The target is a DUF3850 domain-containing protein from bacteria.

Target sequence: MARHELKILPQYFDAQLSGAKPFEVRCFDRDYQVGDEILLREIHPPYNVARPGAYTGRTILLIITYLLSGHDFEGIATGYVVLGTKFIAEAVSPNETKN

Starting nanobody, numbered sequentially along the chain: EVQLVESGGGVVQPGGSLRLSCAASGSTFSVILSAWYRQAPGKQRELVALILSNGRTISADSVKGRFTISRVNAKDTVYLQMNSLRPEDTALYYCYMMFARGRGSIEYWGQGTLVTVSS

Predicted structure:
């Protein structure tokens, strides 16, 4: 089981948190596997005048439940993957210090 | 087909302890995660604790320090040790397991075991 850290914009972070978006579409530049952890780290948009691209401090822990790559299906661009996800926790794992 | 068999529920006084167990029968797949959920009358089902295949655990804030989830990897058995039980812990407790299957996963739920905490 591996853990993948990924950046996400606030609108999509909120959609993951609410359960409306139980998936991620990403470049298949990593060895994603079913059962791997994803740590989504929210960032400010690049057009934010005060803190462009900086981490907001919010995080979500997910588990990959399904893997559908462009290699497997013509409707997905080559080099991309759709990851089905299950929400596990917001912000801090039991092993991390919360501030 | 996999079946989850729960046991260990019952009636206990406040401050008491119970240990729930859940065994998967007929499993030929790798367990991705195991969990206990609970549902009190008139309330939504909520996560109590989960354990990932790497041993990482997460518990609901309401049970931290009182409940401990554990697993025996070789037997696909998961336990919930419940200490310092309170009346608000009264609920139907469900075992949940997710197994890897091909490029996806499959989920199973137990039938539930009742825990009643009353004086």
């Amino acid at each position: 089981m591996a853990r993948h850290e990924l950046k996400i914009l606030p609108q999509y972070f909120d959609a993951q948190l609410s359960g409306a978006k139980p998936f991620e579409v990403r470049c298949f530049d990593r060895d994603y596997q079913v059962g791997d952890e994803i740590l989504l780290r929210e960032i400010h948009p690049p057009y934010n005048v005060a803190r462009p691209g900086a981490y907001t401090g919010r995080t979500i822990l997910l588990i990959i439940t399904y893997l559908l790559s462009g290699h497997d299906f013509e409707g997905i661009a080559t080099g991309y993957v759709v990851l089905g996800t299950k929400f596990i926790a917001e912000a801090v794992s039991p092993n991390e210090t919360k501030n | 087909e996999v079946q989850l068999v729960e046991s260990g529920g019952g009636v206990v006084q406040p401050g008491g302890s119970l240990r729930l167990s859940c065994a998967a029968s007929g499993s030929t797949f790798s367990v991705i995660l195991s969990a206990w959920y609970r549902q009190a009358p008139g309330k939504q089902r909520e996560l109590v604790a989960l354990i990932l295949s790497n041993g990482r655990t997460i518990s609901a804030d309401s049970v931290k320090g009182r409940f401990t989830i554990s697993r025996v990897n070789a037997k696909d058995t998961v336990y919930l040790q419940m200490n310092s039980l309170r009346p608000e812990d009264t609920a139907l407790y469900y075992c949940y397991m997710m197994f890897a299957r091909g490029r996806g996963s499959i989920e199973y739920w137990g039938q539930g075991t009742l825990v009643t905490v009353s004086s």

Every structure and every effect on binding described here is a computational prediction, not a measurement.

## Round 1: I58L

Problem: True or false: I58L, in the binder's CDR2, is predicted to outperform the starting design.

Solution: False, the two are predicted to tie. Binder I58 rests against target A89, while leucine rests against neighbouring I88, and binder Y96 loses touch with target K86. Trading one hydrophobic contact for another seems to gain nothing, so I58 stays.

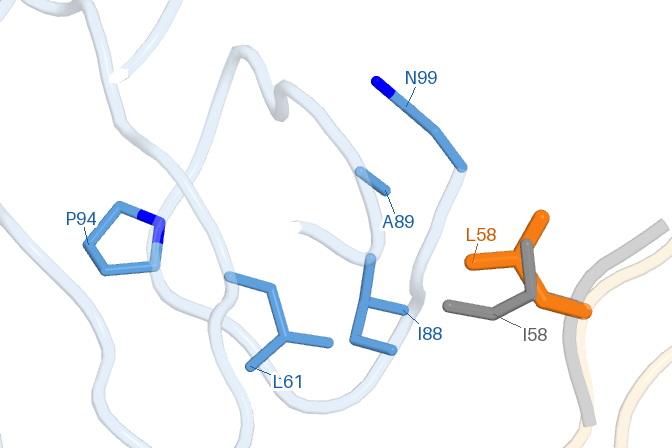
Binder I58L near target I88 and A89, with the old side chain gray, the new one orange and target residues blue. Throughout, dashed lines are the polar contacts of just the one model drawn; only those that persist from model to model count as bonds in the text.

## Round 2: M98I

Problem: Indicate whether M98I, in CDR3, raises, lowers or preserves predicted binding.

Solution: It raises predicted binding. Methionine lies against target T65 and K86, whereas isoleucine keeps only K86. Elsewhere, binder L33 now meets target K86 and binder R56 meets target L61, while binder L52 leaves target M1. The shorter, stiffer side chain may let its neighbours settle more snugly. M98I is carried forward.

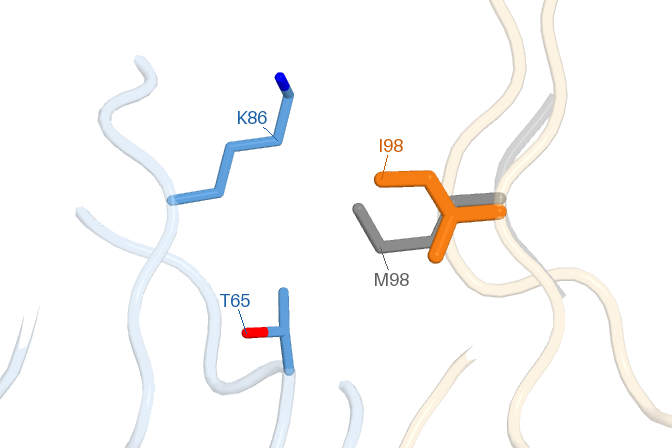
Binder M98I beside target T65 and K86.

## Round 3: S105K

Problem: Up, down or flat: where does S105K, in CDR3, send predicted binding?

Solution: Sharply down, with no reliable predicted pose. Binder S105 nestles against a target strand at T65, hydrogen bonding to its backbone through both main chain and side chain. Lysine probably cannot reproduce the short hydroxyl bond or fit so close to the strand. S105 stays.

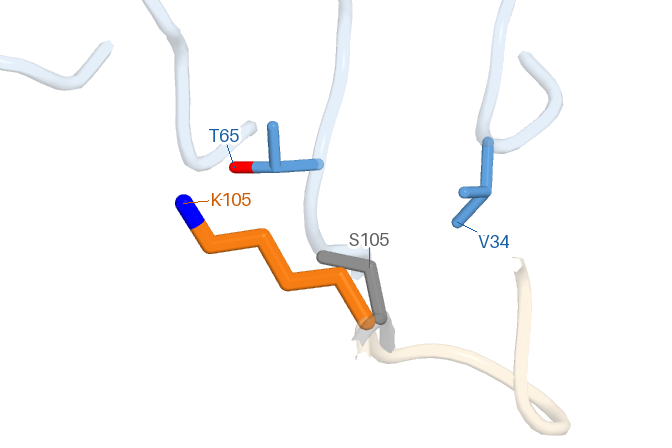
Binder S105K, laid onto the earlier pose, near target V34 and T65.

## Round 4: R56K/Y96W

Problem: True or false: R56K/Y96W, in CDR2 and CDR3, is predicted to beat the best design so far.

Solution: False, it is predicted to do far worse and finds no dependable binding position. Binder R56 forms a salt bridge with target E37 and touches L61, while binder Y96 leans on target K86. Lysine shortens the reach of the charge and tryptophan adds bulk, but this round cannot separate their effects. Both are dropped.

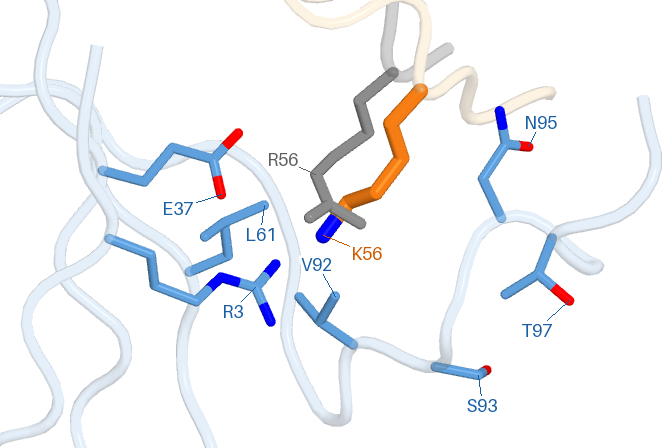
Binder R56K near target R3, E37 and L61.

## Round 5: Y96G

Problem: Does Y96G, in CDR3, raise, lower or preserve predicted binding?

Solution: It lowers predicted binding. The binder's tyrosine lies against target K86, while glycine makes no lasting contact, and binder R56 also slips off target L61. Removing the side chain may leave a gap or loosen the base of CDR3. Y96 stays.

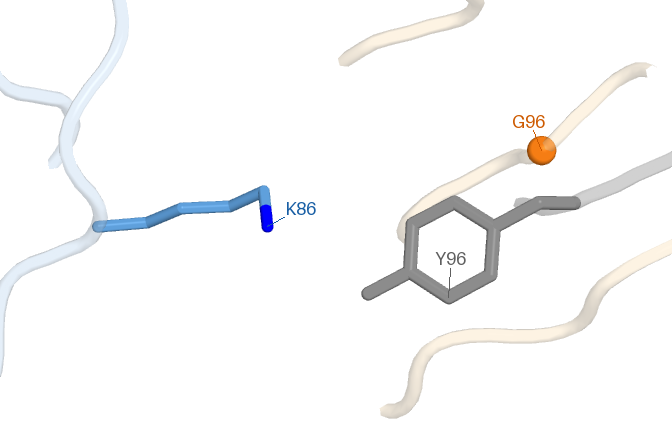
Binder Y96G beside target K86.

## Round 6: N54F/I98K

Problem: Answer with up, down or flat: how does N54F/I98K, in CDR2 and CDR3, affect predicted binding?

Solution: Far down, and the modelled complex has no trustworthy arrangement. Binder N54 touches target M1 and hydrogen bonds to E37, a bond phenylalanine cannot make. Lysine replaces binder I98 beside target K86, where like charges could repel. Either mutation may be responsible, and neither is kept.

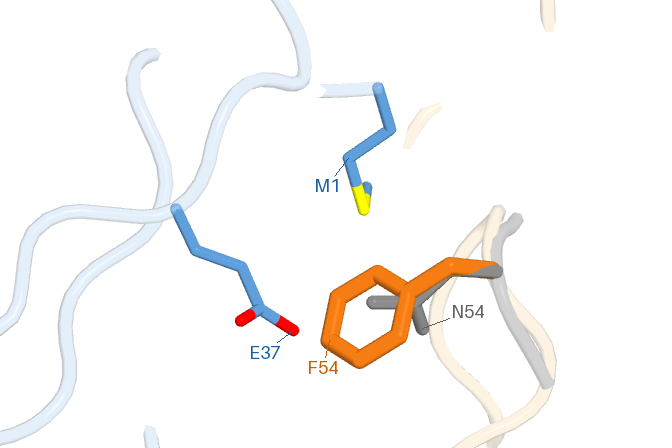
Binder N54F, laid onto the earlier pose, near target M1 and E37.

## Round 7: L33D

Problem: True or false: L33D, in CDR1, is expected to bind better than the best design so far.

Solution: False, it is expected to bind much worse, and its placement on the target is uncertain. Binder L33 rests on target K86, which might seem to invite a negative charge. However, target I63 and I88 lie close by, and stripping water from an aspartate in such greasy surroundings is probably costly. L33 stays.

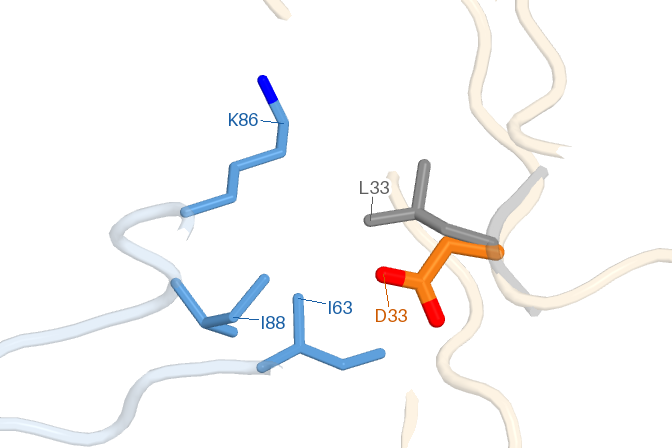
Binder L33D, laid onto the earlier pose, near target I63, K86 and I88.

## Round 8: N54Y

Problem: Indicate whether N54Y, in CDR2, raises, lowers or preserves predicted binding.

Solution: It raises predicted binding. Asparagine's contact with target M1 and hydrogen bond to E37 give way to tyrosine lying against target A2, while binder R56 leaves target L61. The ring may suit this spot by the target's N-terminus, though the contacts do not clearly explain the gain. N54Y joins M98I in the best design so far.

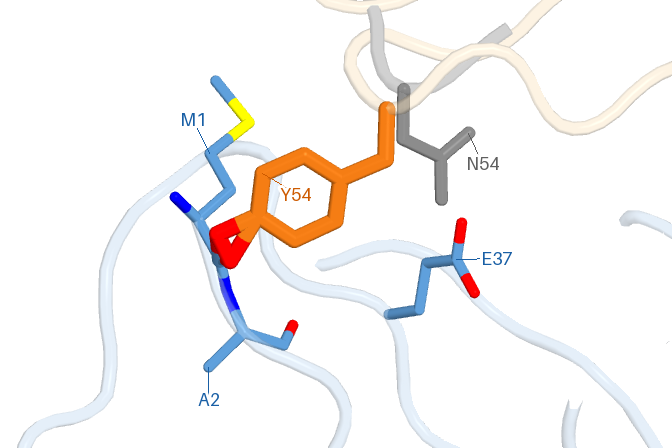
Binder N54Y near target M1, A2 and E37.

## Round 9: I58Y/R103S

Problem: Up, down or flat: what does I58Y/R103S, in CDR2 and CDR3, do to predicted binding?

Solution: Predicted binding goes down. Binder I58 only grazes target I88 and A89, while tyrosine presses against both and reaches L61. Serine keeps binder R103's backbone hydrogen bond to target L67 but loses its packing against L67 and D72 and its salt bridge to D72. Those losses may outweigh the added contact, although neither mutation is tested alone. Both are dropped.

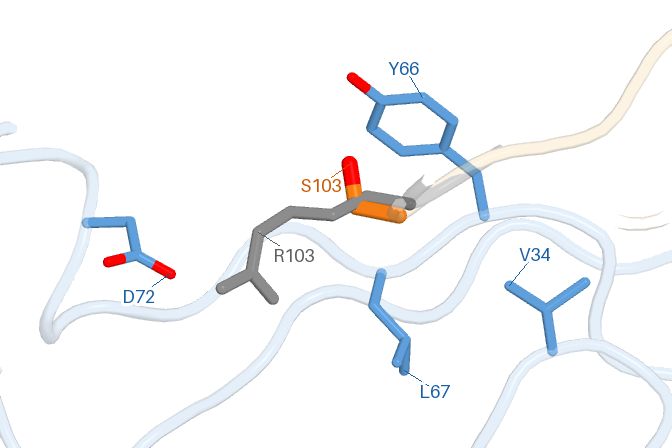
Binder R103S near target Y66, L67 and D72.

## Round 10: R56K

Problem: True or false: R56K on its own, in CDR2, is predicted to outperform the best design so far.

Solution: False, it is predicted to underperform. Arginine forms a salt bridge with target E37 despite the like charge of target R3 nearby, whereas lysine only brushes E37 and L61. Binder Y54 shifts from target A2 to hydrogen bond with E37, and binder L52 loses target I63. Charge alone appears insufficient without arginine's reach and broad tip. R56 stays.

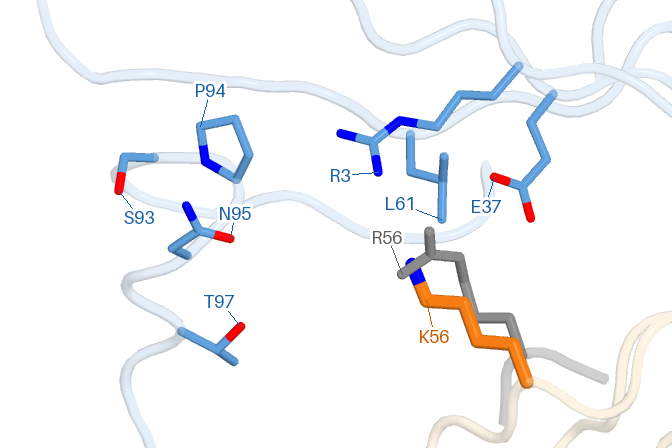
Binder R56K near target R3, E37 and L61.

## Round 11: Y96M

Problem: Does Y96M, in CDR3, raise, lower or preserve predicted binding?

Solution: It roughly preserves predicted binding. Binder Y96 now only skims target K86, and methionine has no consistent target contact. Binder I32 gains contact with target V34, and binder Y54 a hydrogen bond to target D36. Given glycine's earlier cost, position 96 may need some bulk more than a particular contact. Y96 is retained.

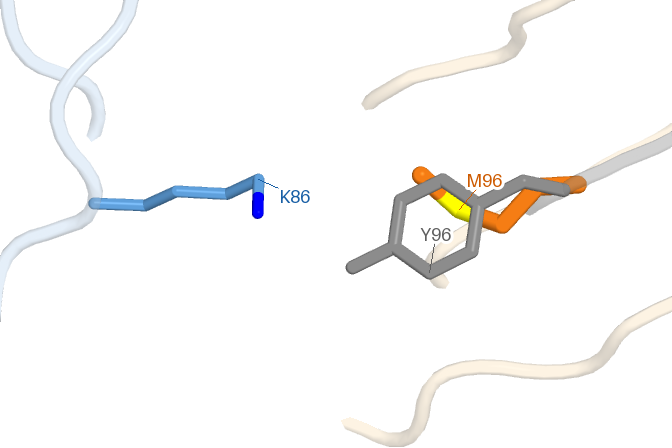
Binder Y96M beside target K86.

## Round 12: L52N

Problem: Answer with up, down or flat: how does L52N, in CDR2, affect predicted binding?

Solution: Steeply down, by prediction. Binder L52 sits against target E37, I63 and I88, while asparagine offers only a hydrogen bond to E37. Packing between binder Y54 and target A2, and between binder R56 and target E37, also disappears. A polar bond seems a poor substitute for covering two isoleucines. L52 stays.

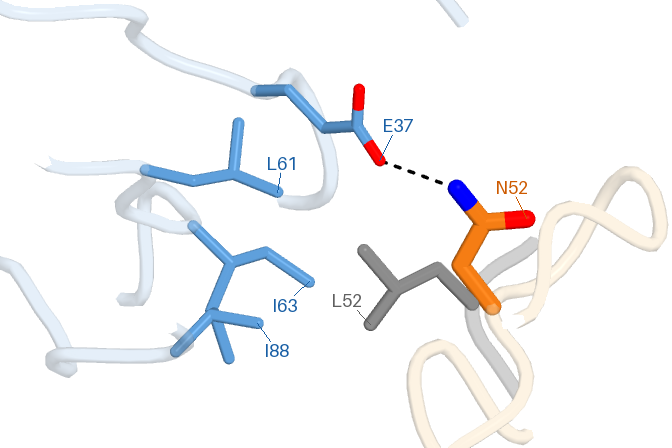
Binder L52N among target E37, L61, I63 and I88.

## Round 13: T57Q

Problem: True or false: T57Q, in CDR2, is expected to beat the best design so far.

Solution: False, the two are expected to bind about equally. Binder T57 makes no lasting target contact, and glutamine just grazes target E96, near the C-terminus. Binder Y54 loses touch with target A2. Position 57 seems too peripheral for this swap to matter, and T57 is kept.

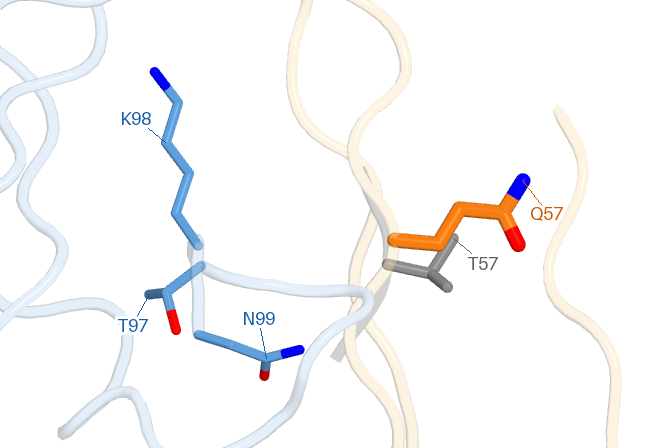
Binder T57Q near target T97, K98 and N99.

## Round 14: I98D

Problem: Indicate whether I98D, in CDR3, raises, lowers or preserves predicted binding.

Solution: It lowers predicted binding. Isoleucine lies against target K86, but aspartate forms no salt bridge there and hardly reaches target T65. Binder S105 loses its packing on T65, and new contacts from binder I32 to target V34 and binder Y54 to target D36 do not compensate. As at position 33, a nonpolar partner seems to suit K86 better, perhaps through the lysine's hydrocarbon stem. I98 stays.

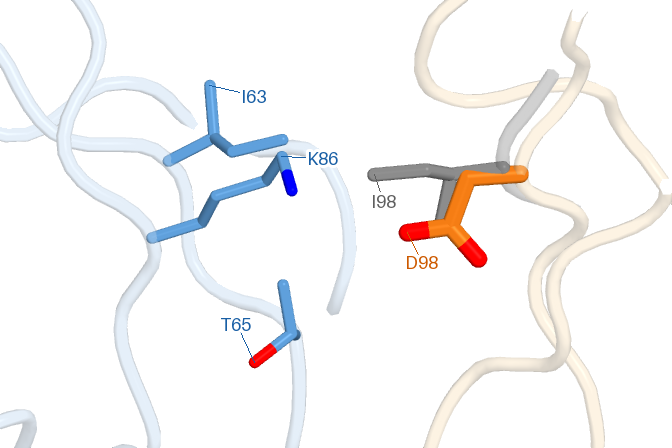
Binder I98D near target I63, T65 and K86.

## Round 15: L33Y/Y54S

Problem: Up, down or flat: where does L33Y/Y54S, in CDR1 and CDR2, send predicted binding?

Solution: Predicted binding goes up. Binder L33 now touches only target I63, while tyrosine spans I63, K86 and I88. At binder position 54, serine trades the ring's contact with target A2 for a hydrogen bond to E37. Binder R56 loses its packing against E37 but keeps the salt bridge. Wider hydrophobic coverage and the hydrogen bond could each help, so the credit goes to the pair, and both are carried forward.

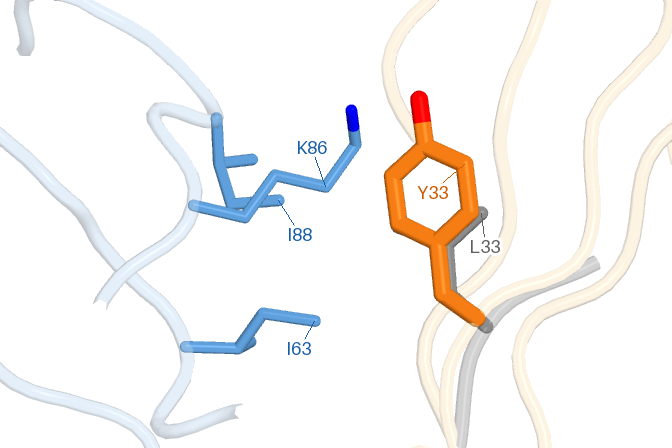
Binder L33Y beside target I63, K86 and I88.

## Round 16: L52F

Problem: True or false: L52F, in CDR2, is predicted to outperform the best design so far.

Solution: False, it is predicted to fall far behind. Phenylalanine keeps leucine's contacts with target E37, I63 and I88 and adds L61. However, binder Y33 loses target K86, and binder R103's packing shifts from target L67 to Y66. The larger ring may push the binder out of its close fit. L52 stays.

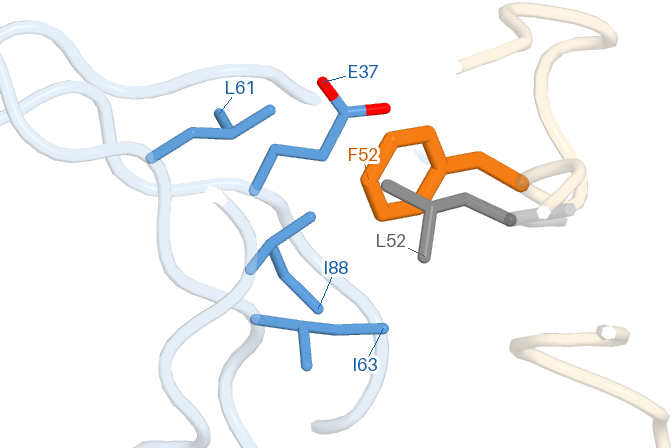
Binder L52F among target E37, L61, I63 and I88.

## What this target wants

The best design overall comes from round 15 and differs from the start by L33Y/N54S/M98I. It has a confidently modelled interface and is predicted to bind far better than the starting nanobody.

Final sequence: EVQLVESGGGVVQPGGSLRLSCAASGSTFSVIYSAWYRQAPGKQRELVALILSSGRTISADSVKGRFTISRVNAKDTVYLQMNSLRPEDTALYYCYMIFARGRGSIEYWGQGTLVTVSS

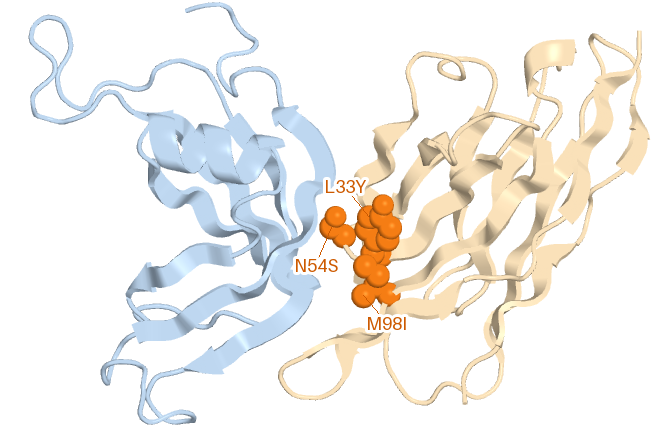
The final complex, with the target pale blue, the binder pale orange and the side chains of L33Y/N54S/M98I as orange spheres.

The predictions favor hydrophobic cover for the strand surface formed by target I63, I88 and the stem of K86. The binder supplies it with a leucine-sized side chain at 52, a ring at 33 (tested alongside S54) and a compact nonpolar residue at 98, supported by I32 and L50.

Around that core, they favor specific polar partners. Binder R56 forms a salt bridge with target E37, and S54 hydrogen bonds to it, though position 54 also accepts tyrosine. In CDR3, small S105 bonds to the backbone of target T65, while R103 bonds to the backbone of target L67 and pairs with D72.

The predictions argue against aspartate at binder positions 33 or 98, asparagine or phenylalanine at 52, lysine at 56 or 105, and glycine at 96. Glutamine at 57, leucine at 58 and methionine at 96 make little predicted difference.